User: How can a nanobody grip a mostly helical surface where small hydrophobic side chains lie among acids, lysines and glutamines? It has to cover the greasy parts without stranding a charge. The target is a HEPN domain-containing protein from Halomonas.

Target sequence: MKQEDLQKLSEAILDMDSEAAYRSAISRSYYSAFHAIRELTSDAILDKAPQGSHAVLTAKLESQYGKAIAKHFHKMKRARNSADYDLHKTFFRKDATRMFSDRRFLLDQVAVVHKDLKDNKEEG

Starting nanobody: DVQLQASGGGSVQAGGSLRLSCVASQNIVEDFAMGWYRQVPGSQRERVALIASGRRKYAGSVEGRFTISRDNAKNSIYLQMNNLKPEDSAVYYCRALTLPNYWGQGTQVTVSS

Advisor: The site includes a helical stretch around target Gln64, Lys67 and Ala68, and another running through Val112, Val113, Asp116 and Leu117. The nanobody meets them with its three CDR loops and some framework residues. Numbering is sequential along each chain, with no antibody scheme. All structures and binding outcomes here are computer predictions, not measurements. Each step makes one swap in the binder and is compared with the baseline, the best design up to that point.

User: What does K57E do in CDR2?

Advisor: It is predicted to be deleterious. Binder Lys57 rests against target Leu117, whereas the glutamate variant has no reliable pose. Target Asp116 and Asp119 flank that leucine, so an added negative charge is probably unwelcome.

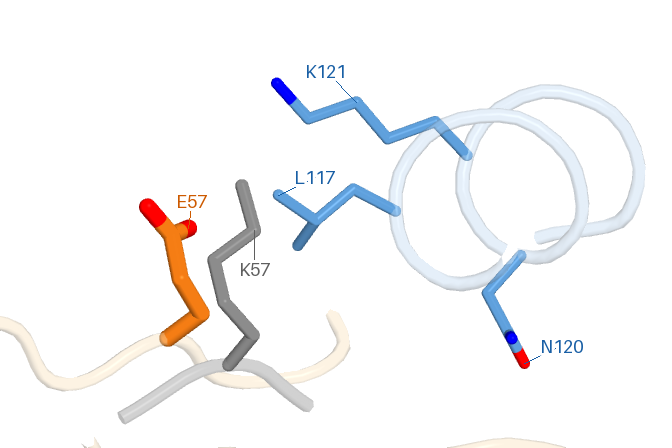
K57E near target Leu117, Asn120 and Lys121, with the old side chain gray, the new one orange and target residues blue. In every panel, a dashed line is a polar contact in that particular model; the text follows the consensus of the predictions, so the two can differ.

User: And L97W, in CDR3?

Advisor: The modelled interaction gets much weaker. Binder Leu97 sits against target Val112, Val113 and Asp116, and with tryptophan the complex cannot be placed with confidence. Both side chains are hydrophobic, so the likely problem is fitting a broad, rigid ring against this helix.

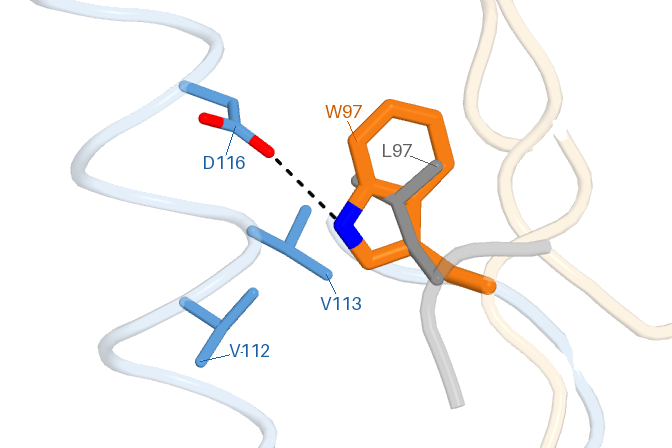
L97W with target Val112, Val113 and Asp116.

User: How does F32I fare in CDR1?

Advisor: It is predicted to be neutral, so the baseline stays. Binder Phe32 lies against target Ala68, which isoleucine only grazes. Elsewhere, binder Leu50 shifts from target Leu117 to Asp116, while binder Lys57 and Thr98 gain hydrogen bonds to the target's Leu117 backbone and Gln109, respectively. The ring itself appears dispensable.

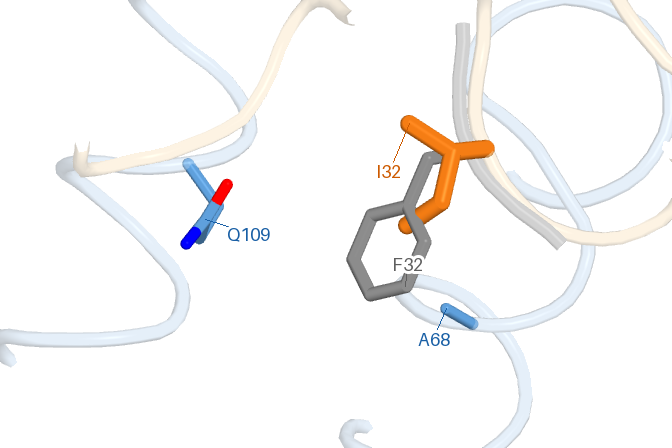
F32I with target Ala68 and Gln109.

User: What about N101S, in CDR3?

Advisor: The swap is predicted to be tolerated, with no gain, and is not kept. Asparagine and serine both just brush target Val112, so this position probably contributes little.

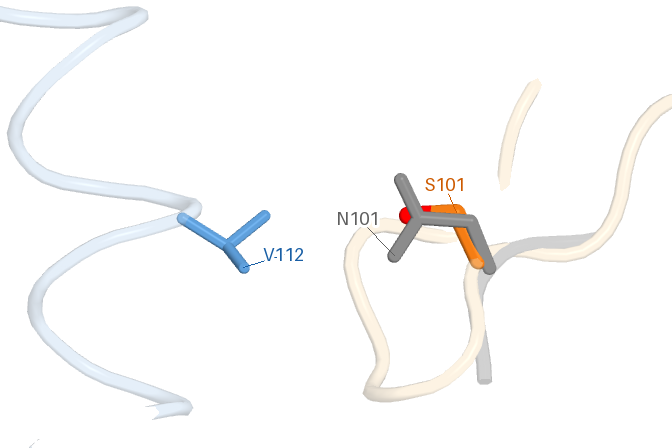
N101S beside target Val112.

User: What follows from G54E in CDR2?

Advisor: The modelled interaction is essentially unchanged. Binder Gly54 makes a main-chain hydrogen bond with target Ser63, while glutamate holds no lasting contact with the target. Losing that bond seems to cost little, but nothing argues for keeping the swap.

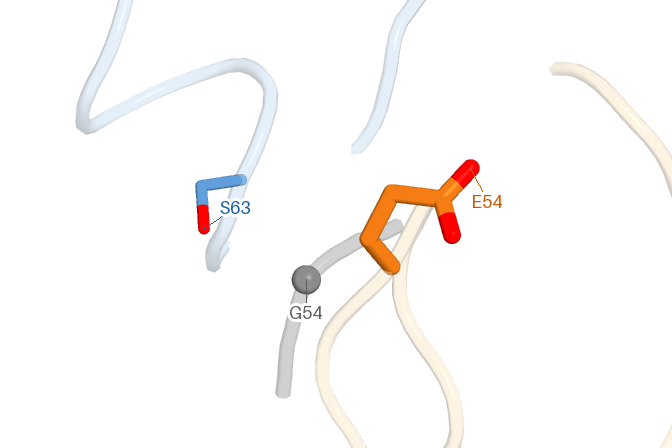
G54E beside target Ser63.

User: Back in CDR1, what does F32Y do?

Advisor: It is predicted to be neutral, and phenylalanine stays. Tyrosine covers target Ala68 in the same way, and its hydroxyl finds no partner. Binder Arg55 comes away from target Gln64 at no evident net cost.

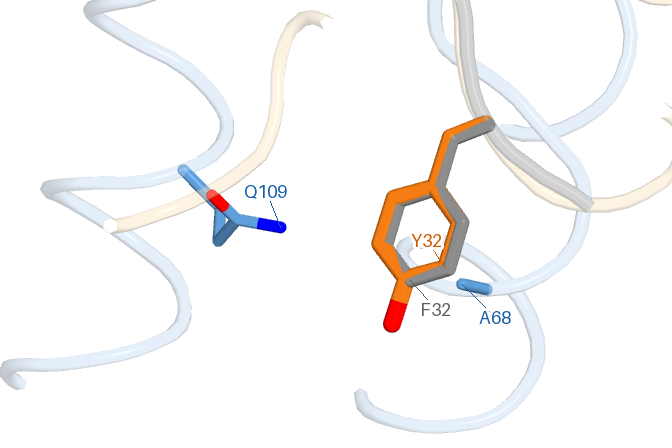
F32Y with target Ala68 and Gln109.

User: And D31I, next door?

Advisor: This variant is a poorer predicted binder. Binder Asp31 hydrogen-bonds through its backbone to the backbone of target Lys67 and Ala68, and the isoleucine version has no dependable pose. Isoleucine has the same backbone groups, so the cause may be a distorted loop or the loss of an acid near target Lys67 and Lys71.

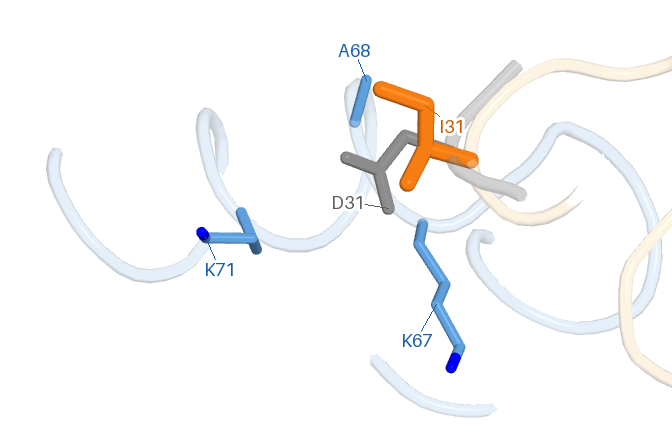
D31I with target Lys67, Ala68 and Lys71.

User: What happens with R95P, at the base of CDR3?

Advisor: It is predicted to destabilize the complex severely. Binder Arg95 forms a salt bridge with target Asp116, and with proline no convincing arrangement emerges. Proline removes the charge and also restricts the backbone, and this step cannot separate the two effects.

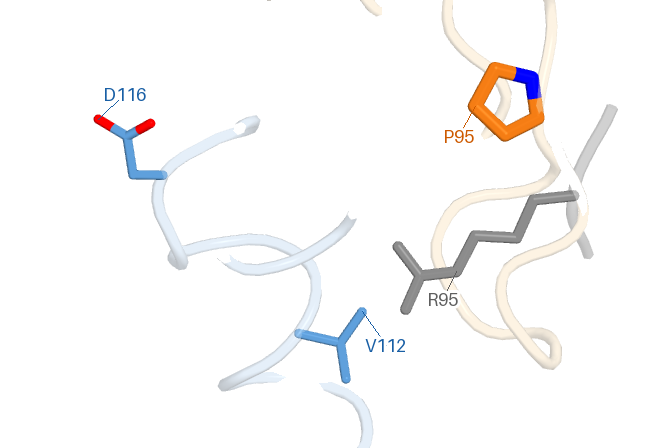
R95P with target Val112 and Asp116.

User: How does G54R compare?

Advisor: The modelled interaction stays about level, so glycine remains. Arginine gives up the main-chain bond to target Ser63 and only skims that residue, while binder Ser53 settles against it. Since either charge is tolerated, side chains at position 54 probably face solvent.

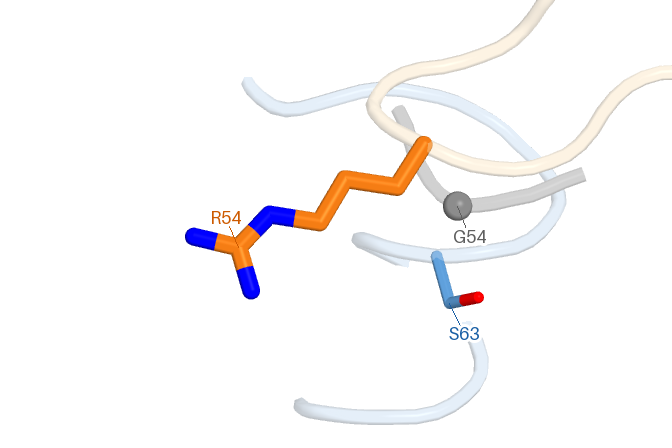
G54R beside target Ser63.

User: What about S53D, in the same loop?

Advisor: It is predicted to be beneficial and becomes the baseline. Binder Ser53 touches target Glu62 and hydrogen-bonds to its backbone. Aspartate instead lies against target Lys67, forms a salt bridge with it, and makes a main-chain bond with Ser63. These gains apparently outweigh having the like-charged Glu62 close by.

Farther off, binder Leu50 picks up target Asp116, binder Lys57 bonds to the backbone of target Leu117, and binder Arg47 leaves target Asn120.

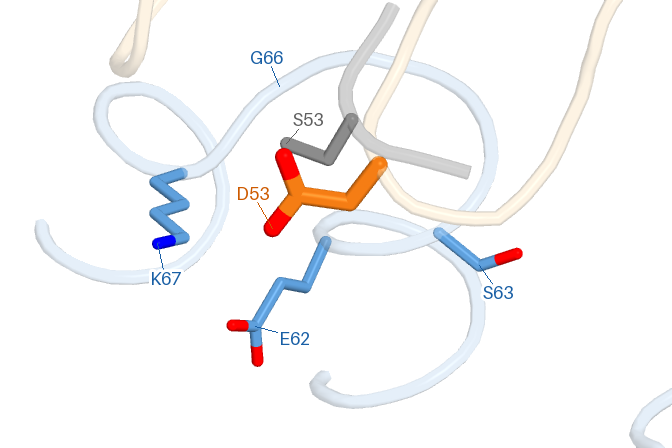
S53D with target Glu62, Ser63, Gly66 and Lys67.

User: On that baseline, what does L97R do?

Advisor: It is predicted to be highly damaging. Binder Leu97 here contacts target Val113 and Asp116, and the arginine variant lacks a trustworthy pose. Arginine might seem a match for the aspartate, but it would also bring a long, charged group onto the valine. Together with tryptophan, this suggests the spot suits a compact hydrophobic residue.

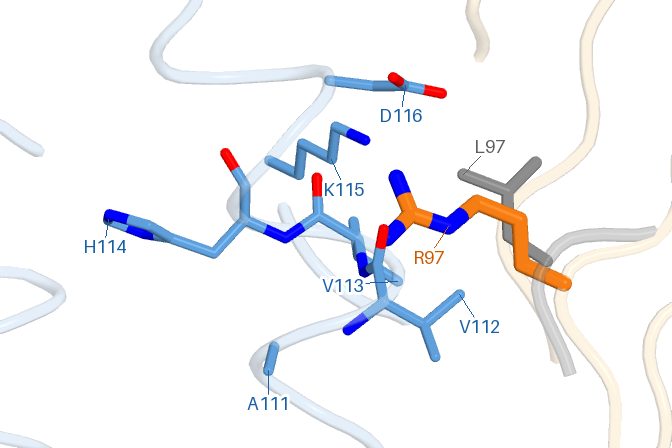
L97R laid onto the baseline's pose, with target Ala111, Val112, Val113, His114, Lys115 and Asp116.

User: And L50I, in CDR2?

Advisor: This is a better predicted binder, and it joins S53D in the baseline. Binder Leu50 touches target Asp116 and Leu117, whereas isoleucine touches only Asp116, so the contacts don't explain the gain. One possibility is that a side chain branched close to the backbone better suits the local strand.

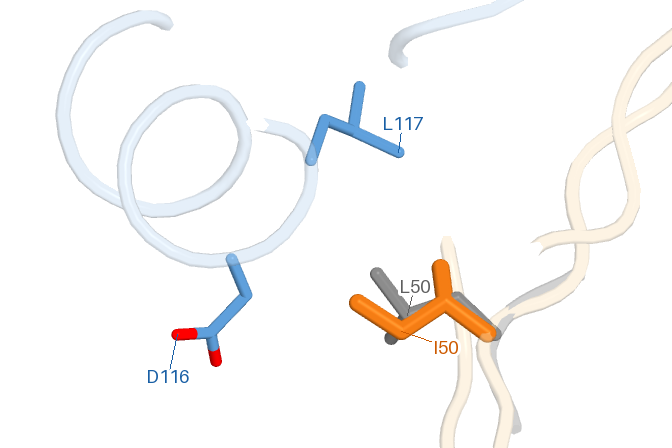
L50I with target Asp116 and Leu117.

User: What comes of F32E?

Advisor: The modelled interaction becomes far weaker. The ring's contact with target Ala68 gives way to a complex with no well-defined pose. Isoleucine and tyrosine are both tolerated here, so the position probably needs nonpolar bulk, and a carboxylate may be costly to bury beside the alanine.

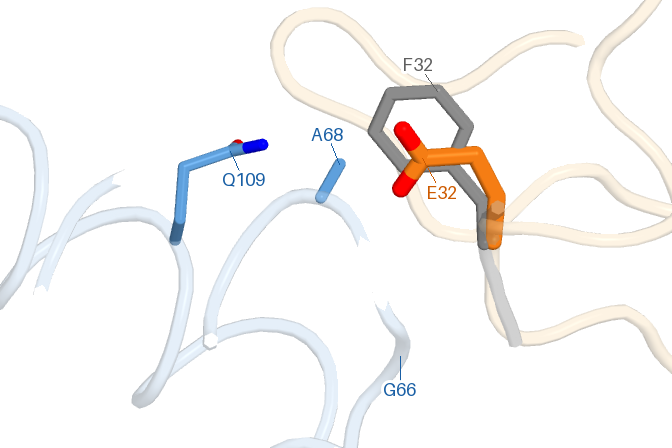
F32E laid onto the baseline's pose, with target Gly66, Ala68 and Gln109.

User: How does R55S fare in CDR2?

Advisor: It is predicted to stabilize the complex and is carried forward. Binder Arg55 lies against target Gln64 and hydrogen-bonds to it, while serine keeps the contact without the bond. Binder Ile50 now reaches target Leu117, and binder Leu99 reaches target Phe105. Hydrogen bonds from binder Lys57 to target Leu117 and from binder Leu99 to target Gln109 disappear. The smaller residue may let the nanobody settle into better hydrophobic packing.

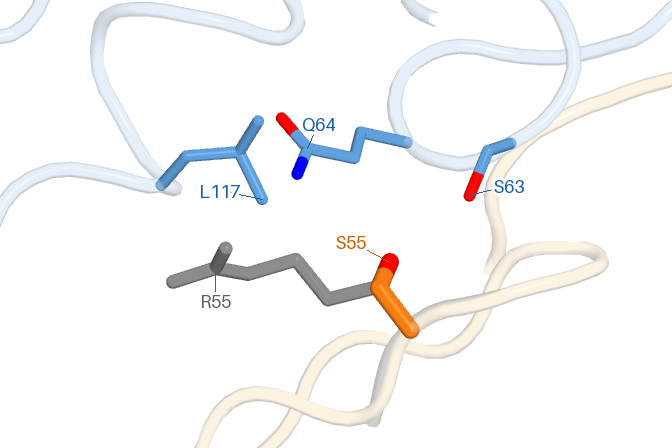
R55S with target Ser63, Gln64 and Leu117.

User: And S55T at that position?

Advisor: It is predicted to be neutral, so serine stays. Threonine keeps the contact with target Gln64 and adds a hydrogen bond to the backbone of Ser63. Binder Arg70, however, comes close to the like-charged target Lys67, which may offset the new bond.

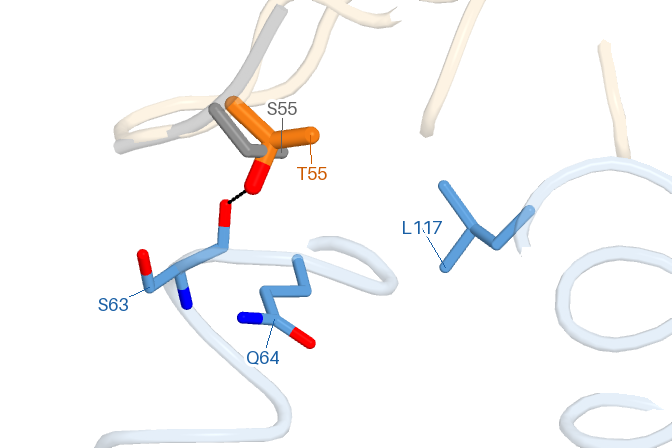
S55T with target Ser63, Gln64 and Leu117.

User: What does K57I do?

Advisor: It is predicted to be tolerated, without benefit, and lysine is retained. In this baseline, binder Lys57 rests on target Leu117 and forms a salt bridge with Asp119. Isoleucine loses the bridge and hardly reaches the leucine. The positive charge therefore seems optional, and glutamate's earlier penalty more likely reflects repulsion.

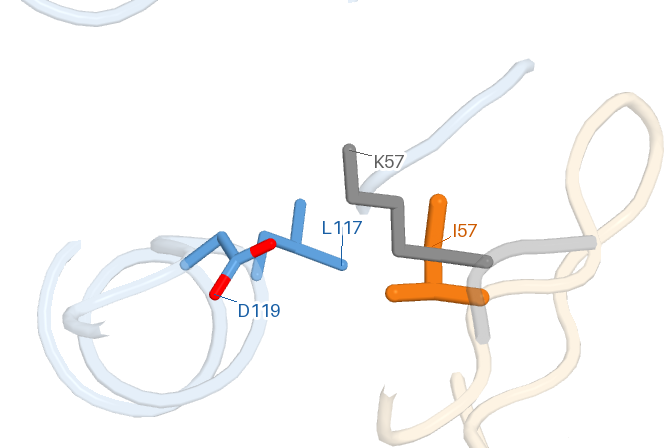
K57I with target Leu117 and Asp119.

User: What about R95L?

Advisor: The variant is a much poorer predicted binder. Leucine cannot replace the salt bridge from binder Arg95 to target Asp116, and the pose becomes uncertain. Leucine lacks proline's backbone restriction yet also does badly, which points to the lost arginine as the shared cause.

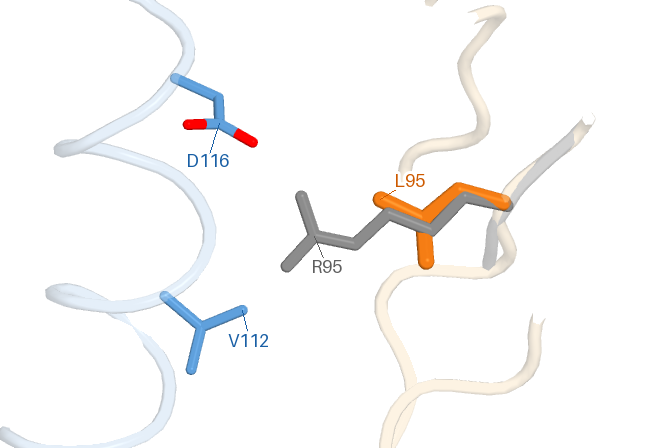
R95L laid onto the baseline's pose, with target Val112 and Asp116.

User: What happens with A33P in CDR1?

Advisor: It is predicted to destabilize the complex, so alanine stays. Binder Ala33 touches target Val113, and proline extends that contact to Tyr65 and Gly66. Binder Leu99 regains its backbone bond to target Gln109 but leaves Phe105, and binder Ile50 leaves target Leu117. Extra contact in one place seems to come at the expense of packing elsewhere.

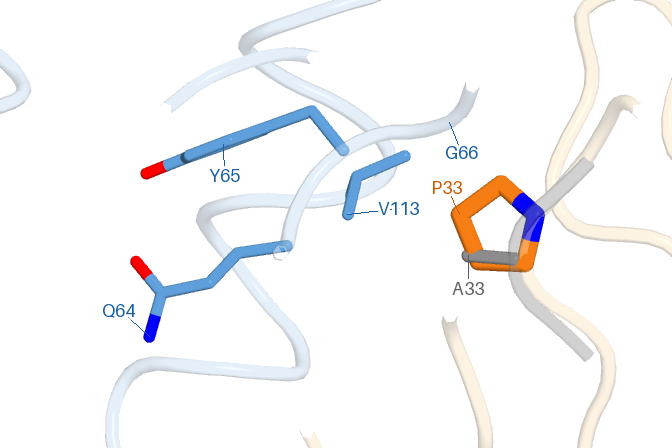
A33P with target Gln64, Tyr65, Gly66 and Val113.

User: And S55N?

Advisor: It is predicted to be deleterious. Like serine, asparagine touches target Gln64, and it adds a main-chain bond with Ser63. Binder Asp53 moves against target Glu62, and binder Leu99 regains its bond to target Gln109. As with A33P, though, binder Ile50 loses target Leu117 and binder Leu99 loses target Phe105. That packing may be worth more than the added hydrogen bonds, and pressing two acids together could also cost something.

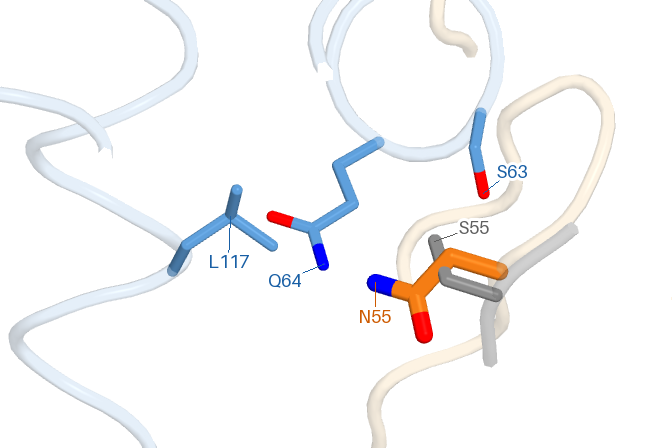
S55N with target Ser63, Gln64 and Leu117.

User: Which design comes out best overall?

Advisor: The one carrying S53D, L50I and R55S, all in CDR2. It is a far better predicted binder than the starting nanobody, and its interface is modelled with confidence.

Final nanobody: DVQLQASGGGSVQAGGSLRLSCVASQNIVEDFAMGWYRQVPGSQRERVAIIADGSRKYAGSVEGRFTISRDNAKNSIYLQMNNLKPEDSAVYYCRALTLPNYWGQGTQVTVSS

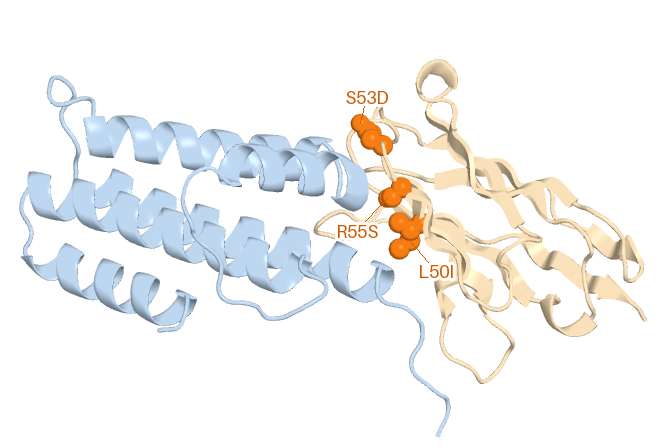
The whole final complex, with the target pale blue, the binder pale orange and the side chains that differ from the start as orange spheres.

User: So what does this target want from a binder?

Advisor: The predictions favor charge pairing at two places with compact hydrophobic packing around them. Target Asp116 is met by binder Arg95, supported by a hydrogen bond from framework Tyr37. Target Lys67 is met by binder Glu30 and Asp53, with Asp31 holding the adjoining backbone. Tyr37 and Glu30 are never swapped, so their roles rest on contacts alone.

For packing, the predictions favor leucine at binder position 97 against target Val113, alanine at 33 beside it, isoleucine at 50 by target Leu117, and a largely nonpolar residue at 32 over target Ala68. Binder Leu99, also untested, covers target Phe105 and Val112. Position 55 does best with a small hydroxyl side chain, serine or threonine, against target Gln64. Positions 54 and 101 accept the swaps tried, and 57 takes lysine or isoleucine.

The predictions disfavor removing binder Arg95, putting tryptophan or arginine at 97, and placing glutamate at 32 or 57. They also go against isoleucine at 31, proline at 33 and asparagine at 55. An added hydrogen bond or contact is not enough by itself, especially when hydrophobic packing elsewhere is lost.